# Fitting a minibinder to a bacterial GCN5-related N-acetyltransferase

This site on a bacterial GCN5-related N-acetyltransferase posed a mixed chemical problem: backbone groups needing hydrogen-bond partners lay among aromatic, aliphatic and charged side chains. All structures and binding outcomes described here were computed by a model, not measured.

Target sequence: MKSANIKIQNLCDYPEHIQTVAKRYRKVFFKDSVDNMYNTIYCIQHACQKNKIPQTLIVFYDEIPVGTAAIWNCDIAYRQDLSPRLANVFVLPEYRHLGIGTMLQKEVFKRAKKLGYKKIYLYSKLEWYYEKTWWKFKEMIPVNKKEFERIYEHNL

Starting binder sequence: MSKKKVSLEDLPEDLQELLRKVFKEEFSELTEEELEDAIAEVYMDPGAVGGSGMGGPSSSKMSEKEIKQDFLKDVIDLLKEIAKKKKKK

Structure prediction before any mutation:
Amino acid sequence: MKSANIKIQNLCDYPEHIQTVAKRYRKVFFKDSVDNMYNTIYCIQHACQKNKIPQTLIVFYDEIPVGTAAIWNCDIAYRQDLSPRLANVFVLPEYRHLGIGTMLQKEVFKRAKKLGYKKIYLYSKLEWYYEKTWWKFKEMIPVNKKEFERIYEHNL
Amino acid sequence: MSKKKVSLEDLPEDLQELLRKVFKEEFSELTEEELEDAIAEVYMDPGAVGGSGMGGPSSSKMSEKEIKQDFLKDVIDLLKEIAKKKKKK
Repeated sequence: MKSANIKIQNLCDYPEHIQTVAKRYRKVFFKDSVDNMYNTIYCIQHACQKNKIPQTLIVFYDEIPVGTAAIWNCDIAYRQDLSPRLANVFVLPEYRHLGIGTMLQKEVFKRAKKLGYKKIYLYSKLEWYYEKTWWKFKEMIPVNKKEFERIYEHNL
Repeated sequence: MSKKKVSLEDLPEDLQELLRKVFKEEFSELTEEELEDAIAEVYMDPGAVGGSGMGGPSSSKMSEKEIKQDFLKDVIDLLKEIAKKKKKK
């Protein structure tokens, strides 16, 4: 397990870091998005609930924000039963190989369970990546004419 | 932690080919067990998972190609760390 100098917190208590998180989201997850930075910041501001989802977590290494994870609502309009979801896990490349990604996922599971959820979901196009971890393949669903998502689940 | 240890053979064929080539050419001092350990560690401690627009366009997520490239880089970086530790022994 990693040292005590790694802390996972709720981003709602650290609004000064929302711009940093938005910038990283846009670089990694939203880089082809037509949305602007204002829309990304606005989205994150409203995904920082304290006692319910959506929640956004931030991890600090020696007071440096080095990663995120999210416990958000489903964003597939016709499958709103697939909530909550784990989303937007990201660890700065310089801070990888320290178990932080594992710690983030475990913290998401802990918080989702405390909120009363029995299951949590993960959406991905990847076939090969998640089934040897905590994730169990549930189904494929179409998300538009050409694209599918694989739905993975984890019991809490 | 979780289930069975991930091996090289669990990866897509194109990723298997790239890793075997890089490993043979640049990490001859390492064993196949060390390669397998690095793969398993990166798999269990991912640097990026998911992605989702909040109702945004379908292009707002990492592509499979980008995720494969990120995974490959993480494995290579970890192999470099292991190789450095071996030189100090």

The 89-residue binder met the target mainly through helix 3, the long central loop before it and a patch near its N-terminus. Each variant was made from the working design, meaning the best one up to that point.

## The central loop entrance

Pro46Glu ranked worse than the starting design and was dropped. Binder Pro46 had only grazed target Val91, Gly101, Gln105 and Tyr129, and the variant could not be placed reliably. Lost rigidity or a poorly accommodated charge may have been responsible.

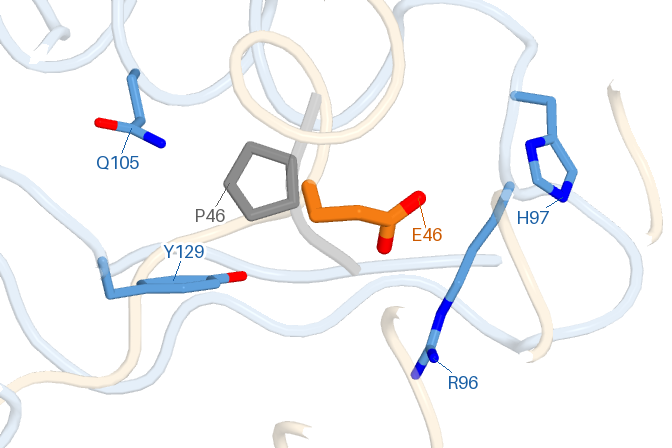
Pro46Glu near target Arg96, His97, Gln105 and Tyr129, with the old side chain gray, the new one orange and target residues blue. In every panel, a dashed line is a polar contact in that particular model; the description keeps to bonds found in a majority of the models.

Lys3Glu + Asp45Gly + Leu78Arg + Glu81Asp scored far below the starting design and gave no trustworthy complex. Binder Asp45 had hydrogen-bonded to the target backbone from Gly99 to Thr102, and Leu78 had rested against target His97. Carboxylates suit runs of backbone amides, making that loss a plausible, though unisolated, cause.

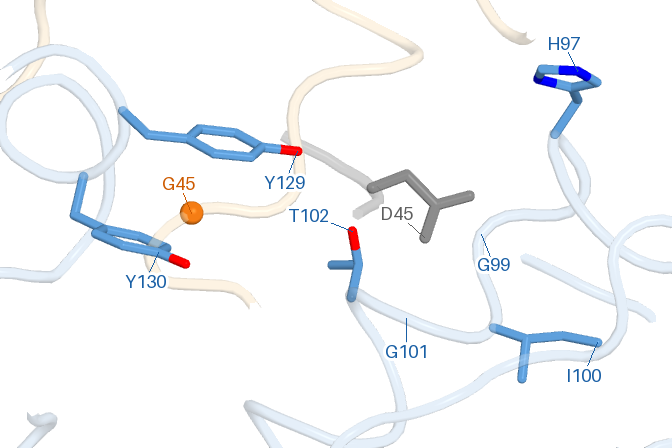
Asp45Gly laid onto the earlier pose, beside target Gly99 to Thr102.

Gly47Glu was a far poorer predicted binder. The glycine backbone had hydrogen-bonded to target Val91 and Arg96. The variant's placement was uncertain, but the result suggested little tolerance for a large acidic side chain, despite the nearby arginine.

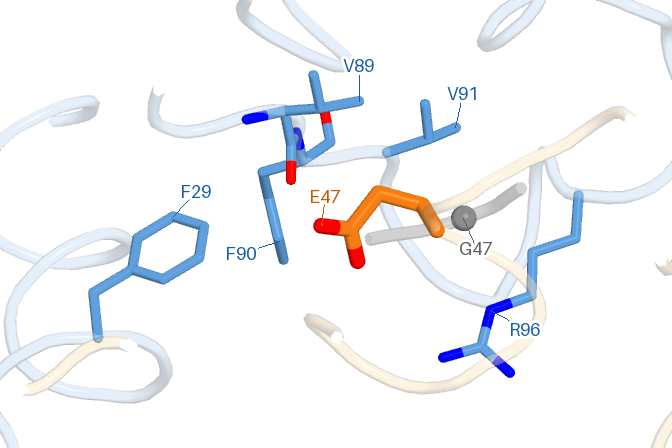
Gly47Glu with target Phe90, Val91 and Arg96.

Val42Ile + Asp45Pro + Ala48Leu + Glu81Leu was predicted to diminish binding greatly, leaving the starting design in place. No dependable pose emerged. Proline, like glycine earlier, removed the carboxylate at binder position 45, although the other substitutions may also have contributed.

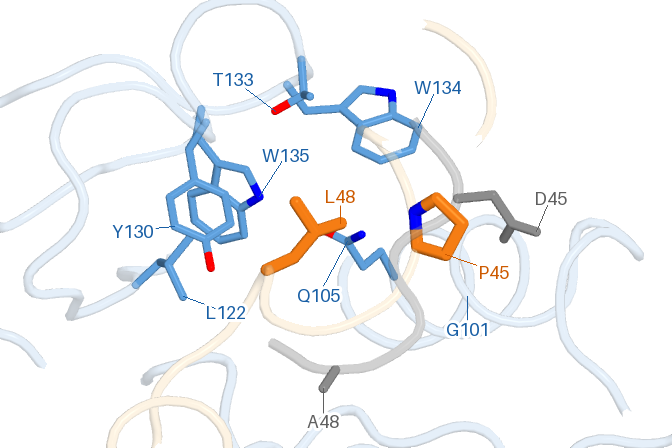
Asp45Pro + Ala48Leu laid onto the earlier pose, with target Gly101, Gln105 and Tyr130.

## The target's strands and aromatic surfaces

Val49Ile ranked better and became the working design. Isoleucine retained valine's backbone hydrogen bonds to target Asn88 and Val89 and its packing against Leu86, Val89 and Tyr130, while also reaching Gln105. The extra carbon probably filled space without disturbing the backbone pairing, which β-branched residues favor.

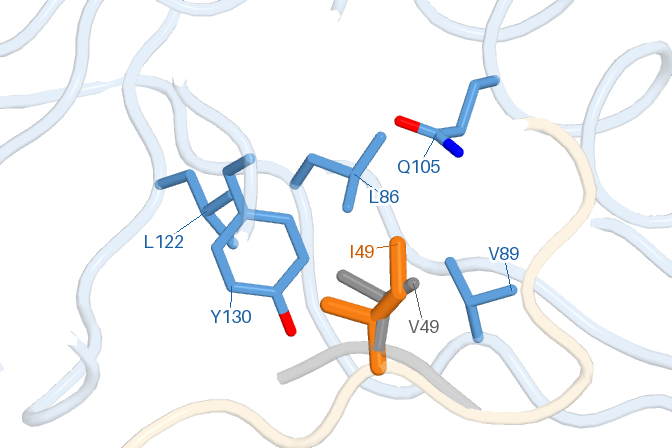
Val49Ile among target Leu86, Val89, Gln105, Leu122 and Tyr130.

Met54Phe scored about level with the working design and was not kept. Methionine had touched target Asp75 and Val143, whereas the ring lay among Tyr25, Phe30, Thr40, Cys43, Ile44 and Trp72. Binder Pro57 lost contact with target Asp35. The contacts did not explain why this broader packing brought no gain.

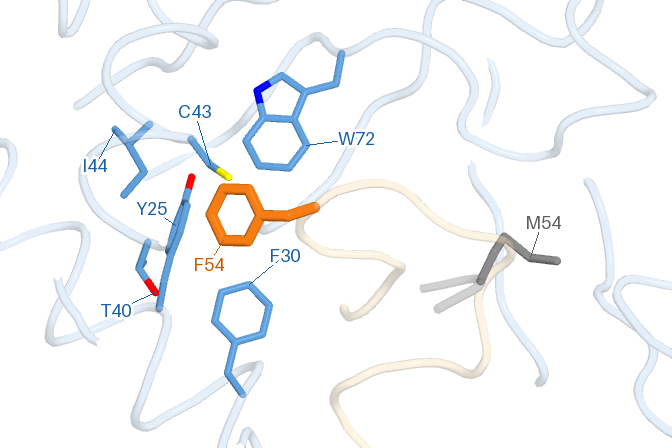
Met54Phe near target Tyr25, Phe30 and Trp72, with the old binder laid onto the new pose.

Ala48Ile was predicted to boost binding and was carried forward. Alanine had scarcely reached the target, whereas isoleucine lay against target Phe29 and Phe90. Covering these rings apparently outweighed losses elsewhere, including the hydrogen bond from binder Gly47 to target Arg96.

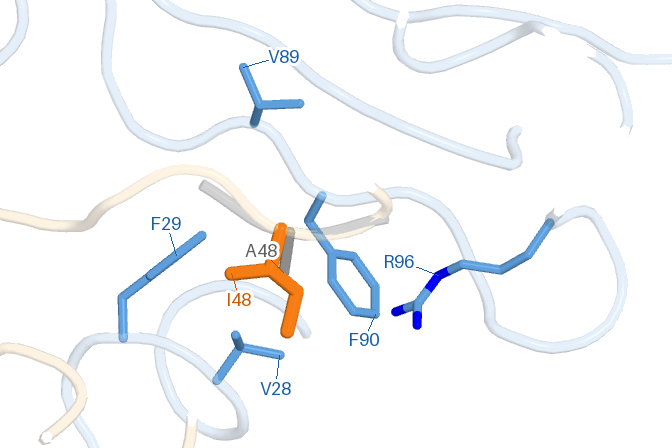
Ala48Ile beside target Phe29 and Phe90.

## The helix 3 edge

Glu64Met was less likely to bind, by the model, and was discarded. Glutamate had contacted target Leu126 and hydrogen-bonded to Trp128; methionine touched Lys125 and Leu126 but lacked that bond. The salt bridge from binder Lys61 to target Glu149 also disappeared, so either polar loss could have mattered.

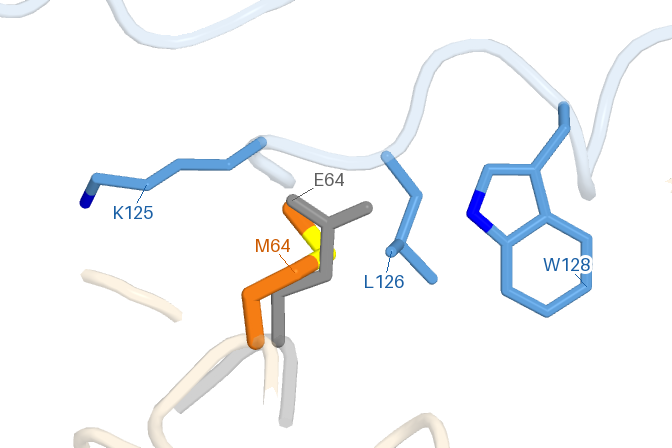
Glu64Met with target Lys125, Leu126 and Trp128.

## The body of the central loop

Gly50Pro + Met54Phe + Gly56Ser scored above the working design and replaced it. Binder position 50 traded a backbone hydrogen bond with target Asn88 for packing against Phe29. Binder position 54, previously against target Trp72 alone, added Phe30, Cys43 and Ile44, while the new serine made no lasting contact. Because Met54Phe had been neutral earlier, the gain may have come from its companions or the changed loop context.

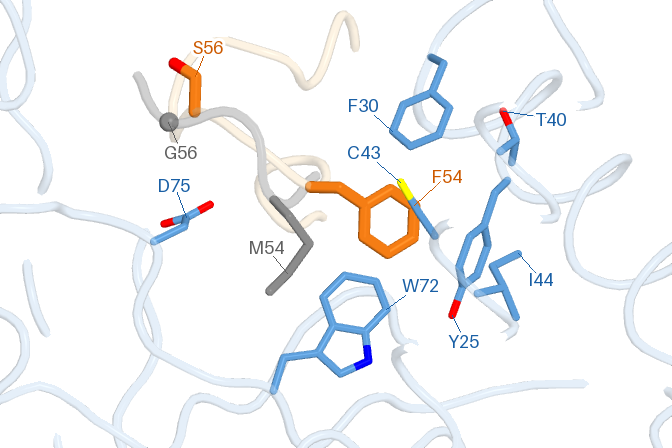
Met54Phe + Gly56Ser with target Phe30, Cys43, Ile44, Trp72 and Asp75.

Ile48Ala + Ile49Val + Phe54Met, which restored three starting residues, ranked far worse and was rejected. Alanine only brushed target Phe90, valine lost target Leu86, Gln105, Leu122 and the Asn88 hydrogen bond, and methionine left the pocket around target Trp72. This supported a collective role for the three larger hydrophobic side chains.

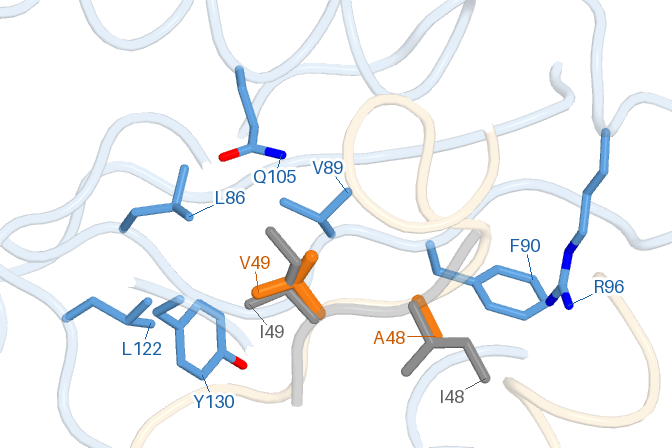
Ile48Ala + Ile49Val with target Leu86, Val89, Phe90 and Tyr130.

Asp45Glu + Gly47Asn + Ile49Met + Ser58Thr was a poorer predicted binder and was set aside. Glutamate kept the bonds to target Gly99 through Gly101, but both it and binder Met44 lost those to target Thr102. Asparagine preserved the backbone bond to target Val91, methionine matched isoleucine's partners, and threonine gained target Phe30, Cys43 and Trp72. The added packing may not have compensated for a less exact fit.

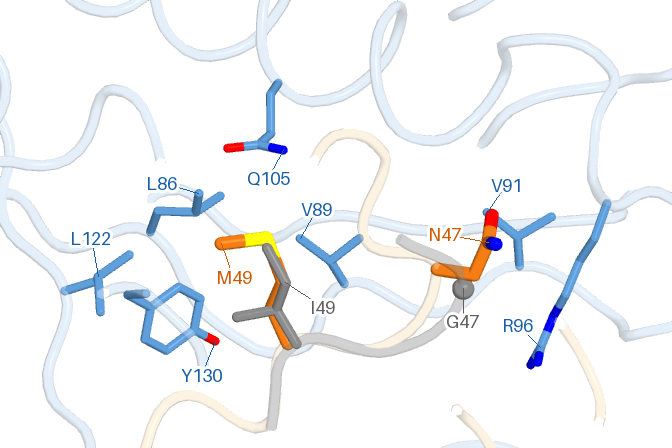
Gly47Asn + Ile49Met with target Val89, Val91, Arg96 and Tyr130.

## The loop ends and flanking surfaces

Pro57Phe + Lys61Asp + Phe71Leu + Glu81Ile was a better predicted binder and became the working design. Binder position 57 exchanged target Asp75 for Ile76 while keeping Val143. At position 61, a backbone hydrogen bond to target Phe29 replaced packing against Phe30 and Lys31. On helix 3, Leu71 reached target Tyr129 as well as Trp128, and Ile81 settled against target His97. Closer nonpolar packing may have helped, but no substitution could be credited alone.

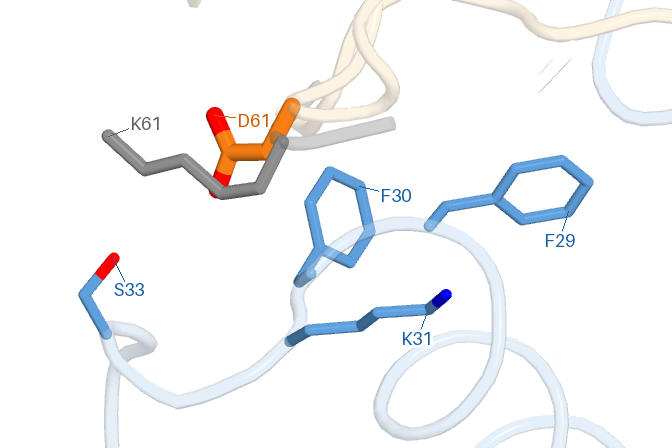
Lys61Asp beside target Phe29, Phe30, Lys31 and Ser33.

Glu9Ser left predicted binding essentially unchanged and was not adopted. Neither residue at this N-terminal loop position engaged the target consistently. Binder Phe57 lost its contacts with target Ile76 and Val143, suggesting that they contributed little.

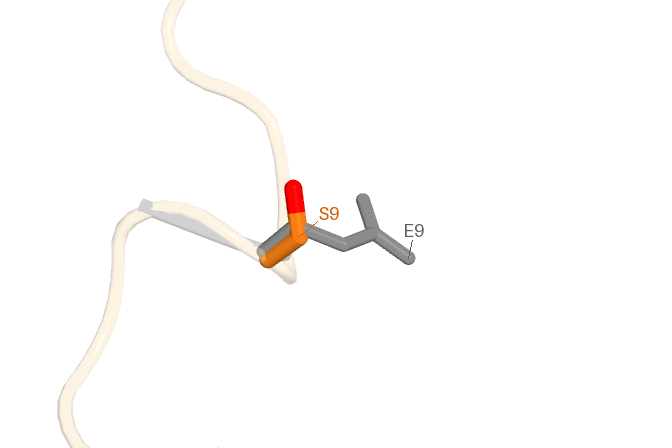
Glu9Ser, with no target residue close enough to draw.

Tyr43Arg + Ile48Leu + Glu64Arg + Leu78Phe scored far below the working design, which was retained. On binder helix 2, Arg43 lost tyrosine's packing against target Lys132 and its bond to the Trp128 backbone. Binder Leu48 shifted from target Phe90 to Phe29, Arg64 lost its Trp128 bond despite forming a salt bridge with target Glu127, and Phe78 stayed against target His97. Replacing an aromatic ring with a cation near lysine was one plausible cost among several.

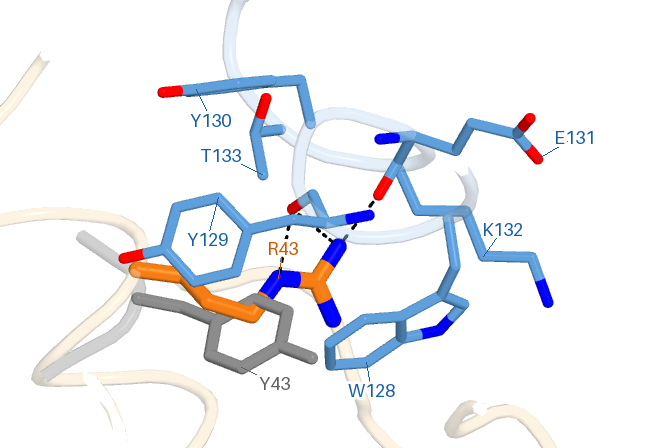
Tyr43Arg against target Trp128 to Thr133.

Lys3Leu ranked about the same and was not kept. Neither side chain held a stable target contact. Neighboring binder Lys4 gained target Glu131 and Lys132, while binder Phe57 again lost its partners without evident penalty.

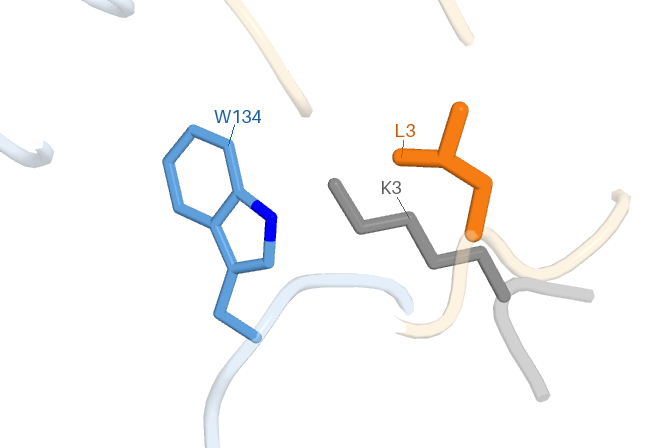
Lys3Leu with target Trp134.

Asp10Trp + Gly47Gln + Gly53Ile + Lys68Met was much less likely to bind, by the model, and was discarded without a reliable pose. Binder Asp10 had formed a salt bridge with target Lys132, Lys68 had leaned on target Trp128, and Gly53 had skimmed the surface. Enlarging Gly47 echoed Gly47Glu, but its share of the effect was unresolved.

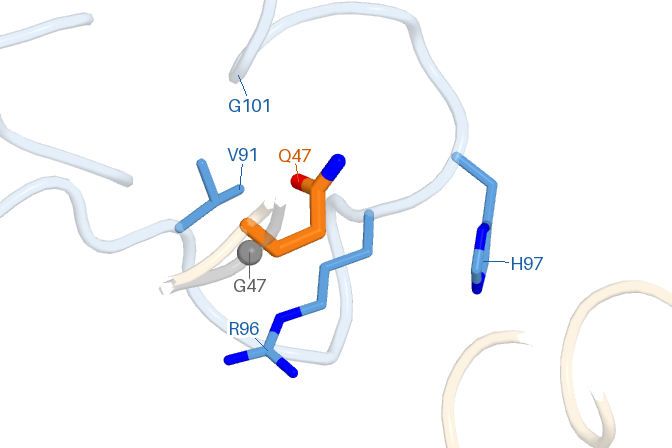
Gly47Gln near target Val91, Arg96, His97 and Gly101.

## The whole interface

The best design combined Ala48Ile + Val49Ile + Gly50Pro + Met54Phe + Gly56Ser + Pro57Phe + Lys61Asp + Phe71Leu + Glu81Ile. It ranked far better than the start, and its interface was predicted with confidence.

Final binder sequence: MSKKKVSLEDLPEDLQELLRKVFKEEFSELTEEELEDAIAEVYMDPGIIPGSGFGSFSSSDMSEKEIKQDLLKDVIDLLKIIAKKKKKK

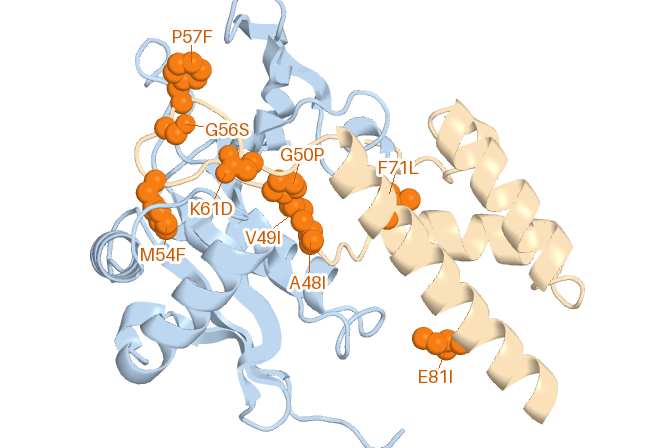
The final complex, with the target pale blue, the binder pale orange and side chains differing from the start as orange spheres.

The predictions favored a binder loop that satisfied the target's backbone while covering its hydrophobic surfaces. Aspartate at binder position 45 met the backbone of target Leu98 to Thr102, and glycine at 47 paired with target Val91. Isoleucines at 48 and 49, against target Phe90 and the pocket around Val89, were the only individually isolated gains. Phenylalanine at 54 filled the pocket near target Trp72 but accompanied improvement only in combination.

Around that loop, the favored binder kept Tyr43 and a hydrogen-bonding Glu64 beside target Trp128, nonpolar residues at 71, 78 and 81, and acidic residues facing target Lys31, Arg96 and Lys132, although these salt bridges were never tested singly. The predictions argued against glutamate at 46 or 47, methionine at 64 and shrinking the loop's hydrophobic side chains. Every variant that replaced binder Tyr43, Asp45 or Gly47 also ranked worse, though only position 47 was tested alone.